Mutating a minibinder against ribosome-binding factor A

The target was ribosome-binding factor A from an unclassified Candidatus Dependentiae bacterium, possibly just one domain of the protein.

Target sequence: MRSTVQDIKRRQKESLLYREISKLFLEVALDNPGFQSLFINKVVLSPDKGLCTVYFYSPKGIDFFKTQLEALKLFKPSLRKALSQTINSRRVPQIVFAFDSQLEKQEHIEQLLDQIKQEND

Starting design: ERSRRFRAEIFRILARYLQLMIARFGKKDDPEARRRFRALMRRAIRAFARQDIHELLRILDELAEILQ

Computed backbone of the complex, before any changes:
Amino acid sequence: MRSTVQDIKRRQKESLLYREISKLFLEVALDNPGFQSLFINKVVLSPDKGLCTVYFYSPKGIDFFKTQLEALKLFKPSLRKALSQTINSRRVPQIVFAFDSQLEKQEHIEQLLDQIKQEND
Amino acid sequence: ERSRRFRAEIFRILARYLQLMIARFGKKDDPEARRRFRALMRRAIRAFARQDIHELLRILDELAEILQ
């Protein structure tokens, strides 16, 4: 089945949300040691675009993620405010944080970076 | 459309690399290296947000030198 126009638009908004959320999380992780072992794997927007789930991975596992969940919730208002400055504030989705237990292995990231460098030299 | 999907995947890879660098840096005790790393990383995050791939890749090379 070909993707519908609505599916394409949802994935485009997911990409925008991923970049903006990643920007904010990276900035916060610089000063938050607990966040330095958390990786954003993907962002999934609900079909009605009202709910954005941020999926994290950690080499320290899901129990470590749970120890950071309260701290992540404290950053949610700042995250929503930053998103409202980038997209229409009426269309900022509700944000939830989850652990991605089915994460692809994060391997060969430096090899993939080298490929990106070659294509952009 | 294919170009947009390919570009989004590139930025996903770049974000993961930045996250990895932050995780690796947490083991460095040198105050001067810590200050330099933070400054370079903030520039890298801004380049990432602007989708400035060339600037981001250049900064990543500098960051890799600090982590060695």

All structures and outcomes here came from a predictive model, and binding was never measured.

The starting design was a three-helix binder of 68 residues. Its first helix made the broadest contact: I10, I13, L14 and Y17 covered a nonpolar patch formed by target I109, L112, L113 and I116, while R16 and Q19 hydrogen-bonded to a target strand at N41 and I40. The second helix lay along the target helix bearing K23, L26 and L30, with binder R38 and R42 forming salt bridges to target D31. The third helix reached target L113, I116, K117 and N120.

Each trial mutated the running best, initially this design, and was compared with it.

Trial 1. L18F+F48L+A49R strongly underperformed in silico. Binder L18 had rested against target L26, F48 against target R19 and S22, and A49 against target K23. The variant could not be placed reliably on the target. An arginine beside a lysine may have been repelled, and the other mutations may have spoiled the fit, but their effects could not be separated.

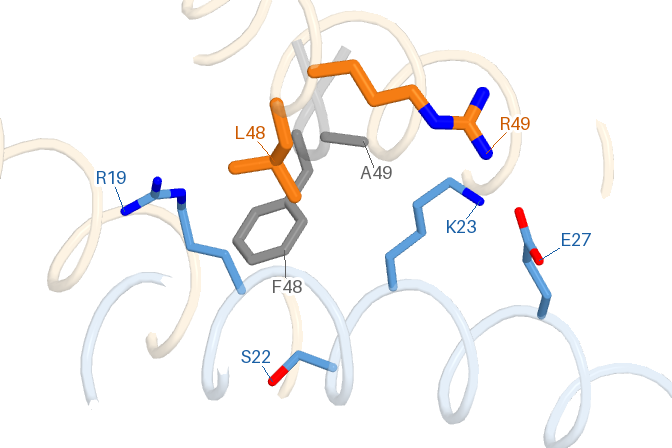
F48L and A49R laid onto the earlier pose near target R19, S22, K23 and E27, with old side chains gray, new ones orange and target residues blue. Each close-up shows one of several predicted models, with close polar atoms joined by dashes; the description keeps to bonds found in a majority of the models.

Trial 2. Q51E was favored by the calculation. Binder Q51, in a loop, had simply leaned on target R19, whereas the glutamate formed a salt bridge with it. Adding a complementary charge with almost no change in size was the likely benefit. Binder R16 also gained contact with target F39 and I109, while binder I53 lost target N120. This variant became the running best.

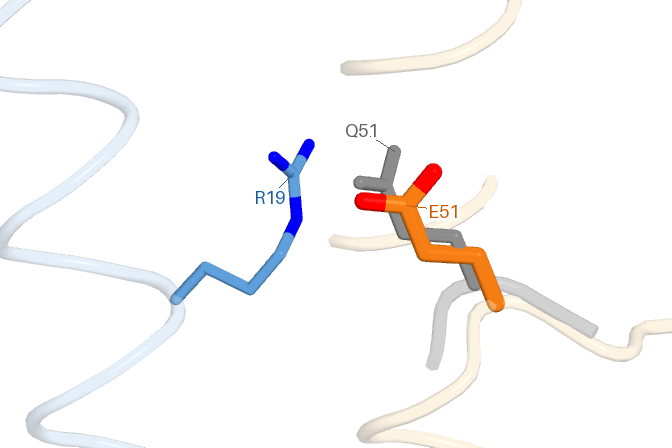
Q51E beside target R19.

Trial 3. I45V was predicted to be very harmful. Binder I45, in the second helix, had nestled against target L26 and E27, and with valine the model found no dependable binding arrangement. Valine is only one carbon smaller, which suggested that this spot needed the full reach of isoleucine.

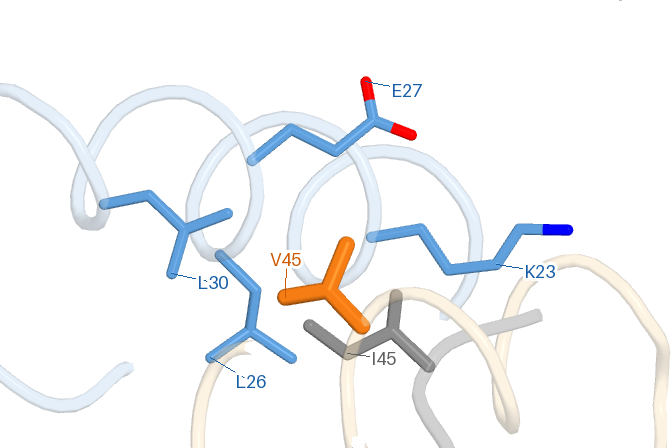
I45V near target K23, L26, E27 and L30.

Trial 4. A15M+Y17F+G26S made the design much less likely to bind, by the model. Binder A15 had touched target Y18, binder Y17 had lain on target L113, and the loop residue G26 had grazed target Q36. No trustworthy complex emerged. Added bulk, a missing hydroxyl or a less flexible loop could each have contributed.

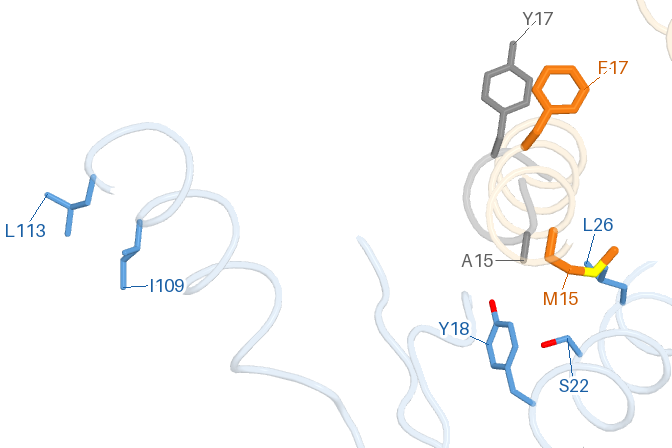
A15M and Y17F with target Y18, S22, L26, I109 and L113.

Trial 5. Q19W+A23W was heavily disfavored by the calculation. Binder Q19 had lain against target F39 and hydrogen-bonded to the backbone of target I40, while binder A23 had only brushed target Q36 and F39. The variant's placement was uncertain. Two large rings one helical turn apart may have crowded this edge of the interface.

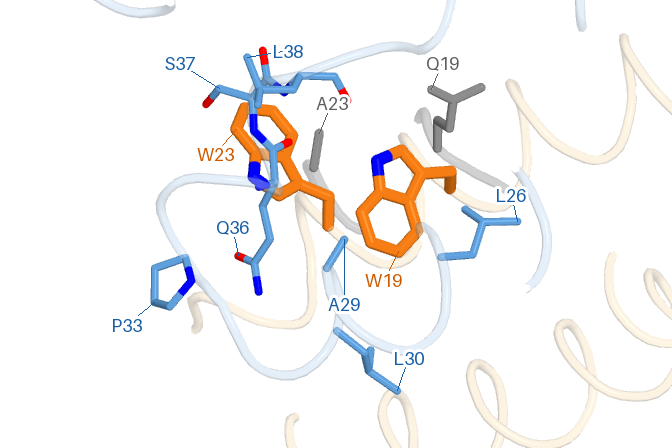
Q19W and A23W laid onto the earlier pose near target L26, A29, L30, Q36 and L38.

Trial 6. Q19F underperformed in silico by a wide margin, leaving no credible docked structure. This time the loss could be traced to binder position 19 alone. Phenylalanine might seem a natural partner for target F39, but its side chain cannot make glutamine's hydrogen bond to the backbone of target I40, a plausible reason for the result.

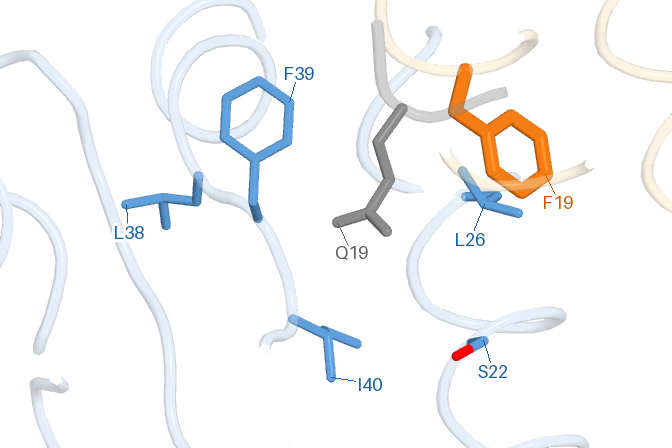
Q19F laid onto the earlier pose near target S22, L26, L38, F39 and I40.

Trial 7. Q19Y was predicted to be very harmful, and the model could not settle on a complex. Tyrosine can hydrogen-bond, but its hydroxyl sits at the far end of a rigid ring. The backbone of target I40 apparently needed a polar group at the distance and angle that glutamine provided.

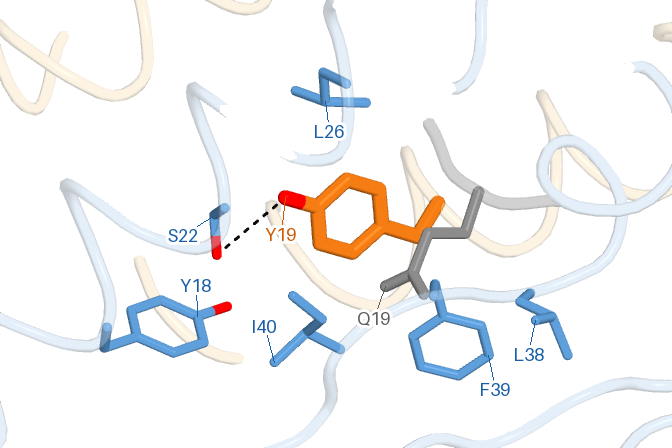
Q19Y near target Y18, S22, L26, L38, F39 and I40.

Trial 8. L20I+F37I+H54F was predicted to be harmless, though no improvement. Binder L20 had touched target F39 and I109, but isoleucine only skimmed F39. Binder I37 sat more firmly against target L30 than phenylalanine had, and F54 gave up the histidine's hydrogen bond to the target N120 backbone. The binder shifted, its R34 gaining a salt bridge to target D31 and its Y17 leaving target L113. Gains and losses seemed to cancel, and the mutations were not kept.

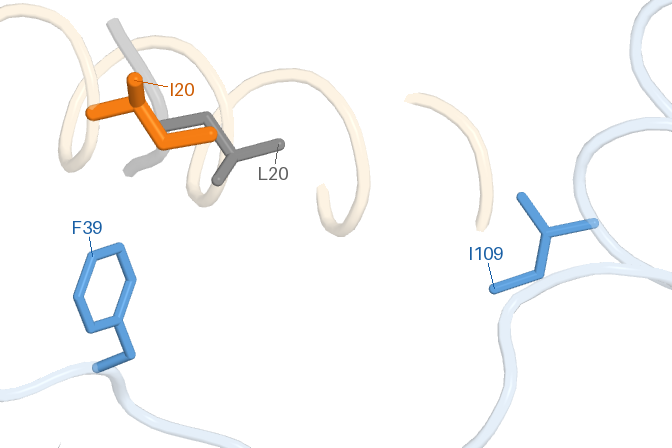
L20I beside target F39 and I109.

Trial 9. L18P+A23D+D61T left the design far less likely to bind, by the model. Binder L18 had met target L26, A23 had been just within reach of target Q36 and F39, and D61 had paired with target K117. No reliable pose remained. Proline disrupts helices, aspartate suits an aromatic neighbor poorly, and threonine cannot form a salt bridge, so there were several possible causes.

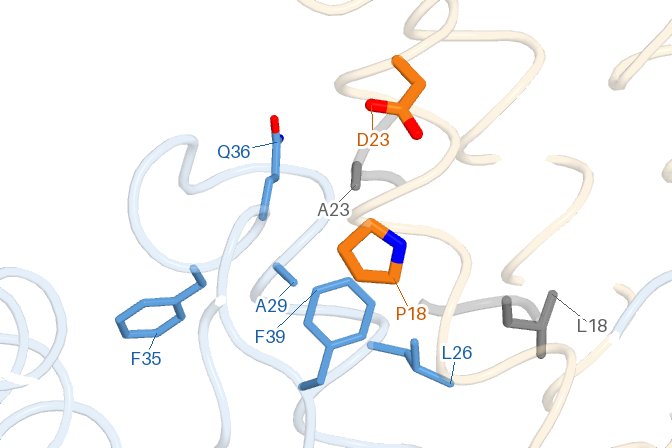
L18P and A23D laid onto the earlier pose near target L26, A29, F35, Q36 and F39.

Trial 10. Y17M+L20E underperformed in silico. Binder M17 preserved the tyrosine's contact with target L113, while E20 kept target F39 but lost target I109. Elsewhere, binder I13 came away from target I116, and A15 from target Y18. A charge beside nonpolar residues may have been costly, although the loss of the aromatic ring at position 17 could also have mattered.

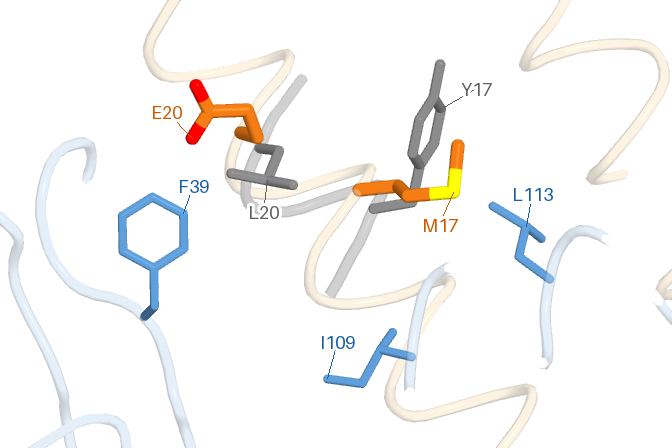
Y17M and L20E with target F39, I109 and L113.

Trial 11. L20Y+F48D was strongly disfavored by the calculation. Binder L20 had contacted target F39 and I109, and F48 had lightly covered target R19, S22 and K23. The variant had no convincing position on the target. Tyrosine may have been too bulky, or aspartate may have removed useful nonpolar surface despite the positive charges nearby.

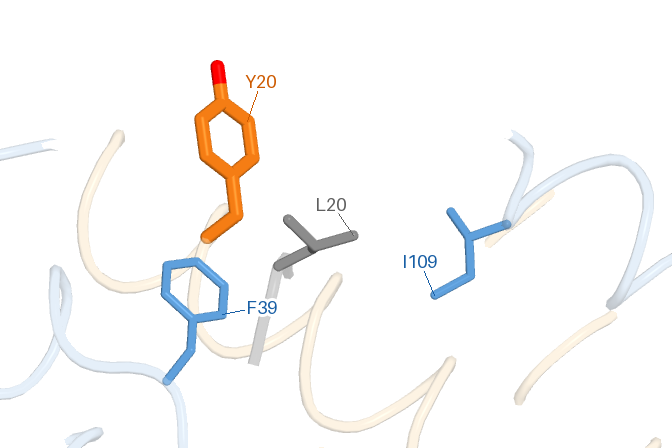
L20Y laid onto the earlier pose beside target F39 and I109.

Trial 12. R16M was predicted to be harmful. The binder's arginine had stretched across target F39, Q106 and I109 and hydrogen-bonded to target N41. Methionine made only glancing contacts with target Y18, I40, N41 and I109. Binder R12 picked up a hydrogen bond to the target N41 backbone, but that did not make up the loss. The site appeared to want both a long side chain and a polar tip.

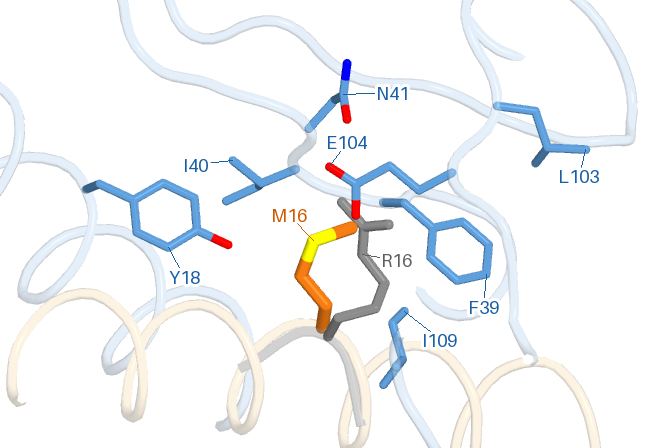
R16M near target Y18, F39, I40, N41, E104 and I109.

Trial 13. R12V+I45V greatly underperformed in silico. Binder R12 had lain against target Y18, and I45 against target L26 and E27; with both changed, the complex was no longer predicted with confidence. I45V alone had done as much in trial 3, so this result said little about position 12.

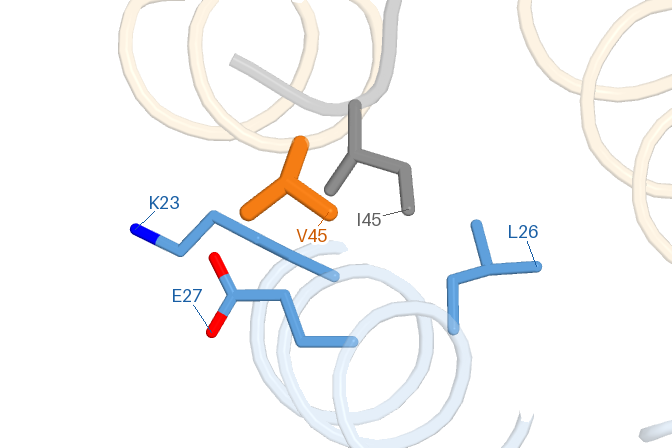
I45V laid onto the earlier pose near target K23, L26 and E27.

Trial 14. Q19L+A49Q+E51Q made binding much less likely, by the model, and gave no dependable pose. The mutations removed the groups that had hydrogen-bonded to target I40 and formed the salt bridge with target R19, and enlarged the residue facing target K23. The starting design had docked with Q51, so that reversal alone seemed an unlikely explanation.

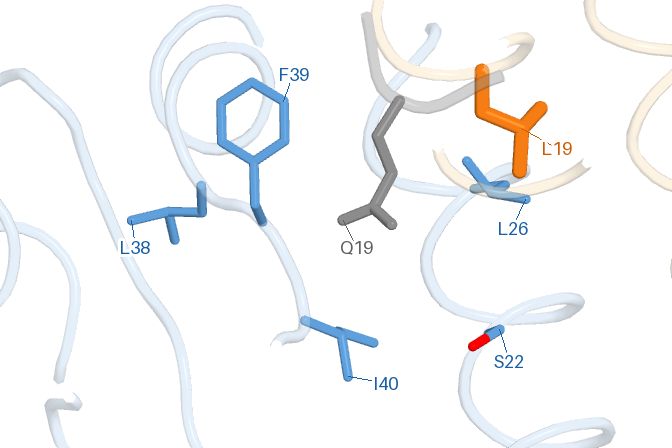
Q19L laid onto the earlier pose near target S22, L26, L38, F39 and I40.

Trial 15. L20V+F25Y+R43Q outperformed the running best in silico. Binder V20 retained target I109 but not F39, and Y25 lost the phenylalanine's faint contacts with target L30 and Q36. Position 43 had no lasting contact before or after. Binder I45 gained target L30, but binder R16 lost target F39 and I109, and binder K27 approached the like-charged target K60. These contacts did not explain the gain. All three mutations were carried forward.

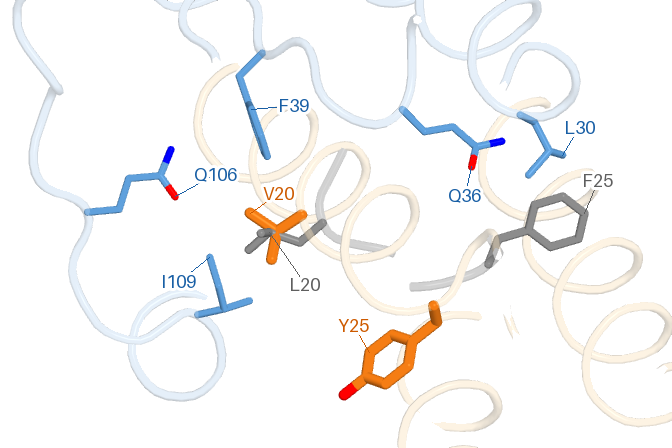
L20V and F25Y with target L30, Q36, F39, Q106 and I109.

Trial 16. F11Y+Q19W was predicted to be severely harmful. Binder F11 had touched target R19, while tyrosine made no consistent contact. Binder W19 lay against target L38 and F39 and hydrogen-bonded to the backbone of L38 in place of I40. Binder I45 and F48 also lost target L30 and L26, respectively. The new bond may have been a poor substitute, in keeping with earlier trials at position 19, though F11Y could have shared the blame.

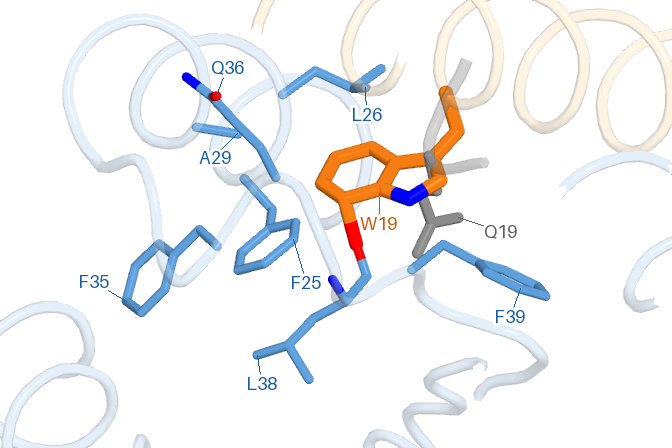
Q19W near target F25, L26, A29, F35, Q36, L38 and F39.

Trial 17. R12A was predicted to be harmless. Binder R12 had rested on target Y18, which alanine scarcely reached, and binder K27 gained contact with target P33. Unlike R16, this arginine seemed to contribute little. With no advantage from the change, the running best kept R12.

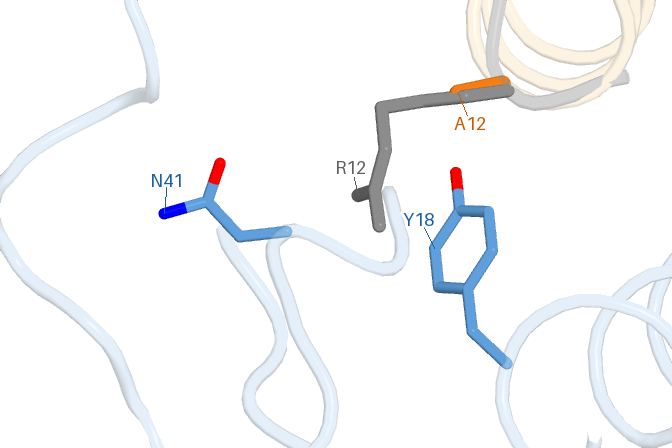
R12A beside target Y18 and N41.

Trial 18. A15H+H54A was favored by the calculation. Binder A15 had touched only target Y18. Histidine hydrogen-bonded to target Y18 and S22 and also fitted against target L26 and I40, while binder F11 gained contacts with target Y18, S22 and K23. Position 54 stayed in marginal contact with target N120. A polar ring filling a partly polar hollow was the likeliest explanation, although A15H was never tested alone. Both mutations joined the running best.

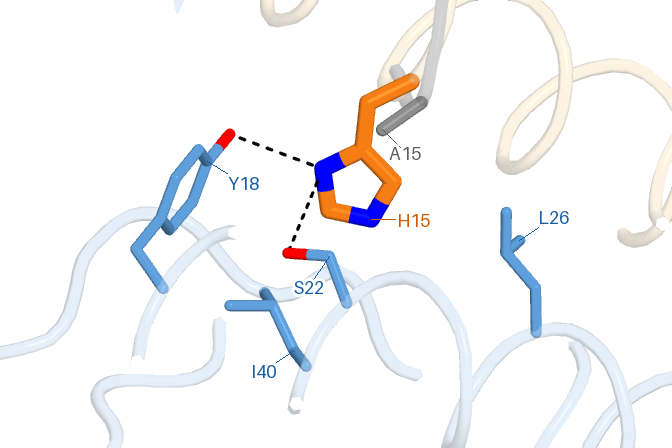
A15H among target Y18, S22, L26 and I40.

Trial 19. I22L+A23S was neutral in silico. Binder I22 had contacted target Q36, and leucine added target A29 and L30. Serine at position 23 touched target F39, as alanine had. The extra contacts brought no net predicted benefit, and neither mutation was kept.

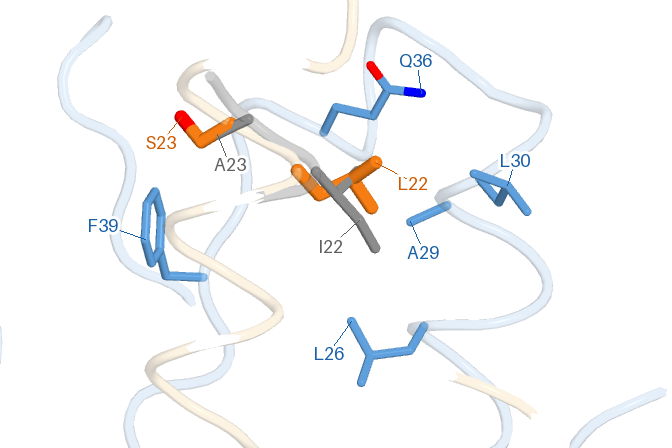
I22L and A23S with target L26, A29, L30, Q36 and F39.

The best design overall came from trial 18 and carried A15H+L20V+F25Y+R43Q+Q51E+H54A. It far outperformed the starting design in silico, and its interface was predicted with confidence.

Final design: ERSRRFRAEIFRILHRYLQVMIARYGKKDDPEARRRFRALMRQAIRAFAREDIAELLRILDELAEILQ

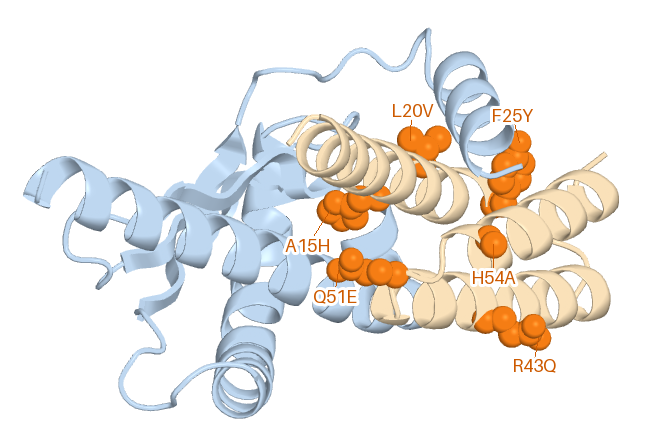
The final complex, with the target pale blue, the binder pale orange and the side chains that differ from the start shown as orange spheres.

The predictions favored a binder that combined nonpolar coverage with well-placed polar groups. Binder I10, I13, L14, Y17 and L57 covered the patch running from target I109 to I116, while binder L18, M41, I45 and F48 covered target L26 and L30. Most were not tested individually, but position 45 clearly preferred isoleucine to valine.

Around the target strand, the calculation favored glutamine at binder position 19, bonded to the I40 backbone, and arginine at 16, which reached target N41 and finally also E104. Histidine at 15, bonded to target Y18 and S22, and a modest aliphatic residue at 20 both belonged to the best design. An acid was favored at binder position 51, pairing first with target R19 and in the final model with target K23. Binder R38 and R42 complemented target D31, and binder D61 complemented target K117.

The clearest things to avoid, by the model, were aromatic rings at binder position 19, valine at 45 and methionine in place of R16. Combinations that enlarged A49, replaced L18 or F48, or put a charge or ring at 20 also fared poorly, though the individual causes remained uncertain. Binder positions 12 and 54 appeared the most tolerant of change.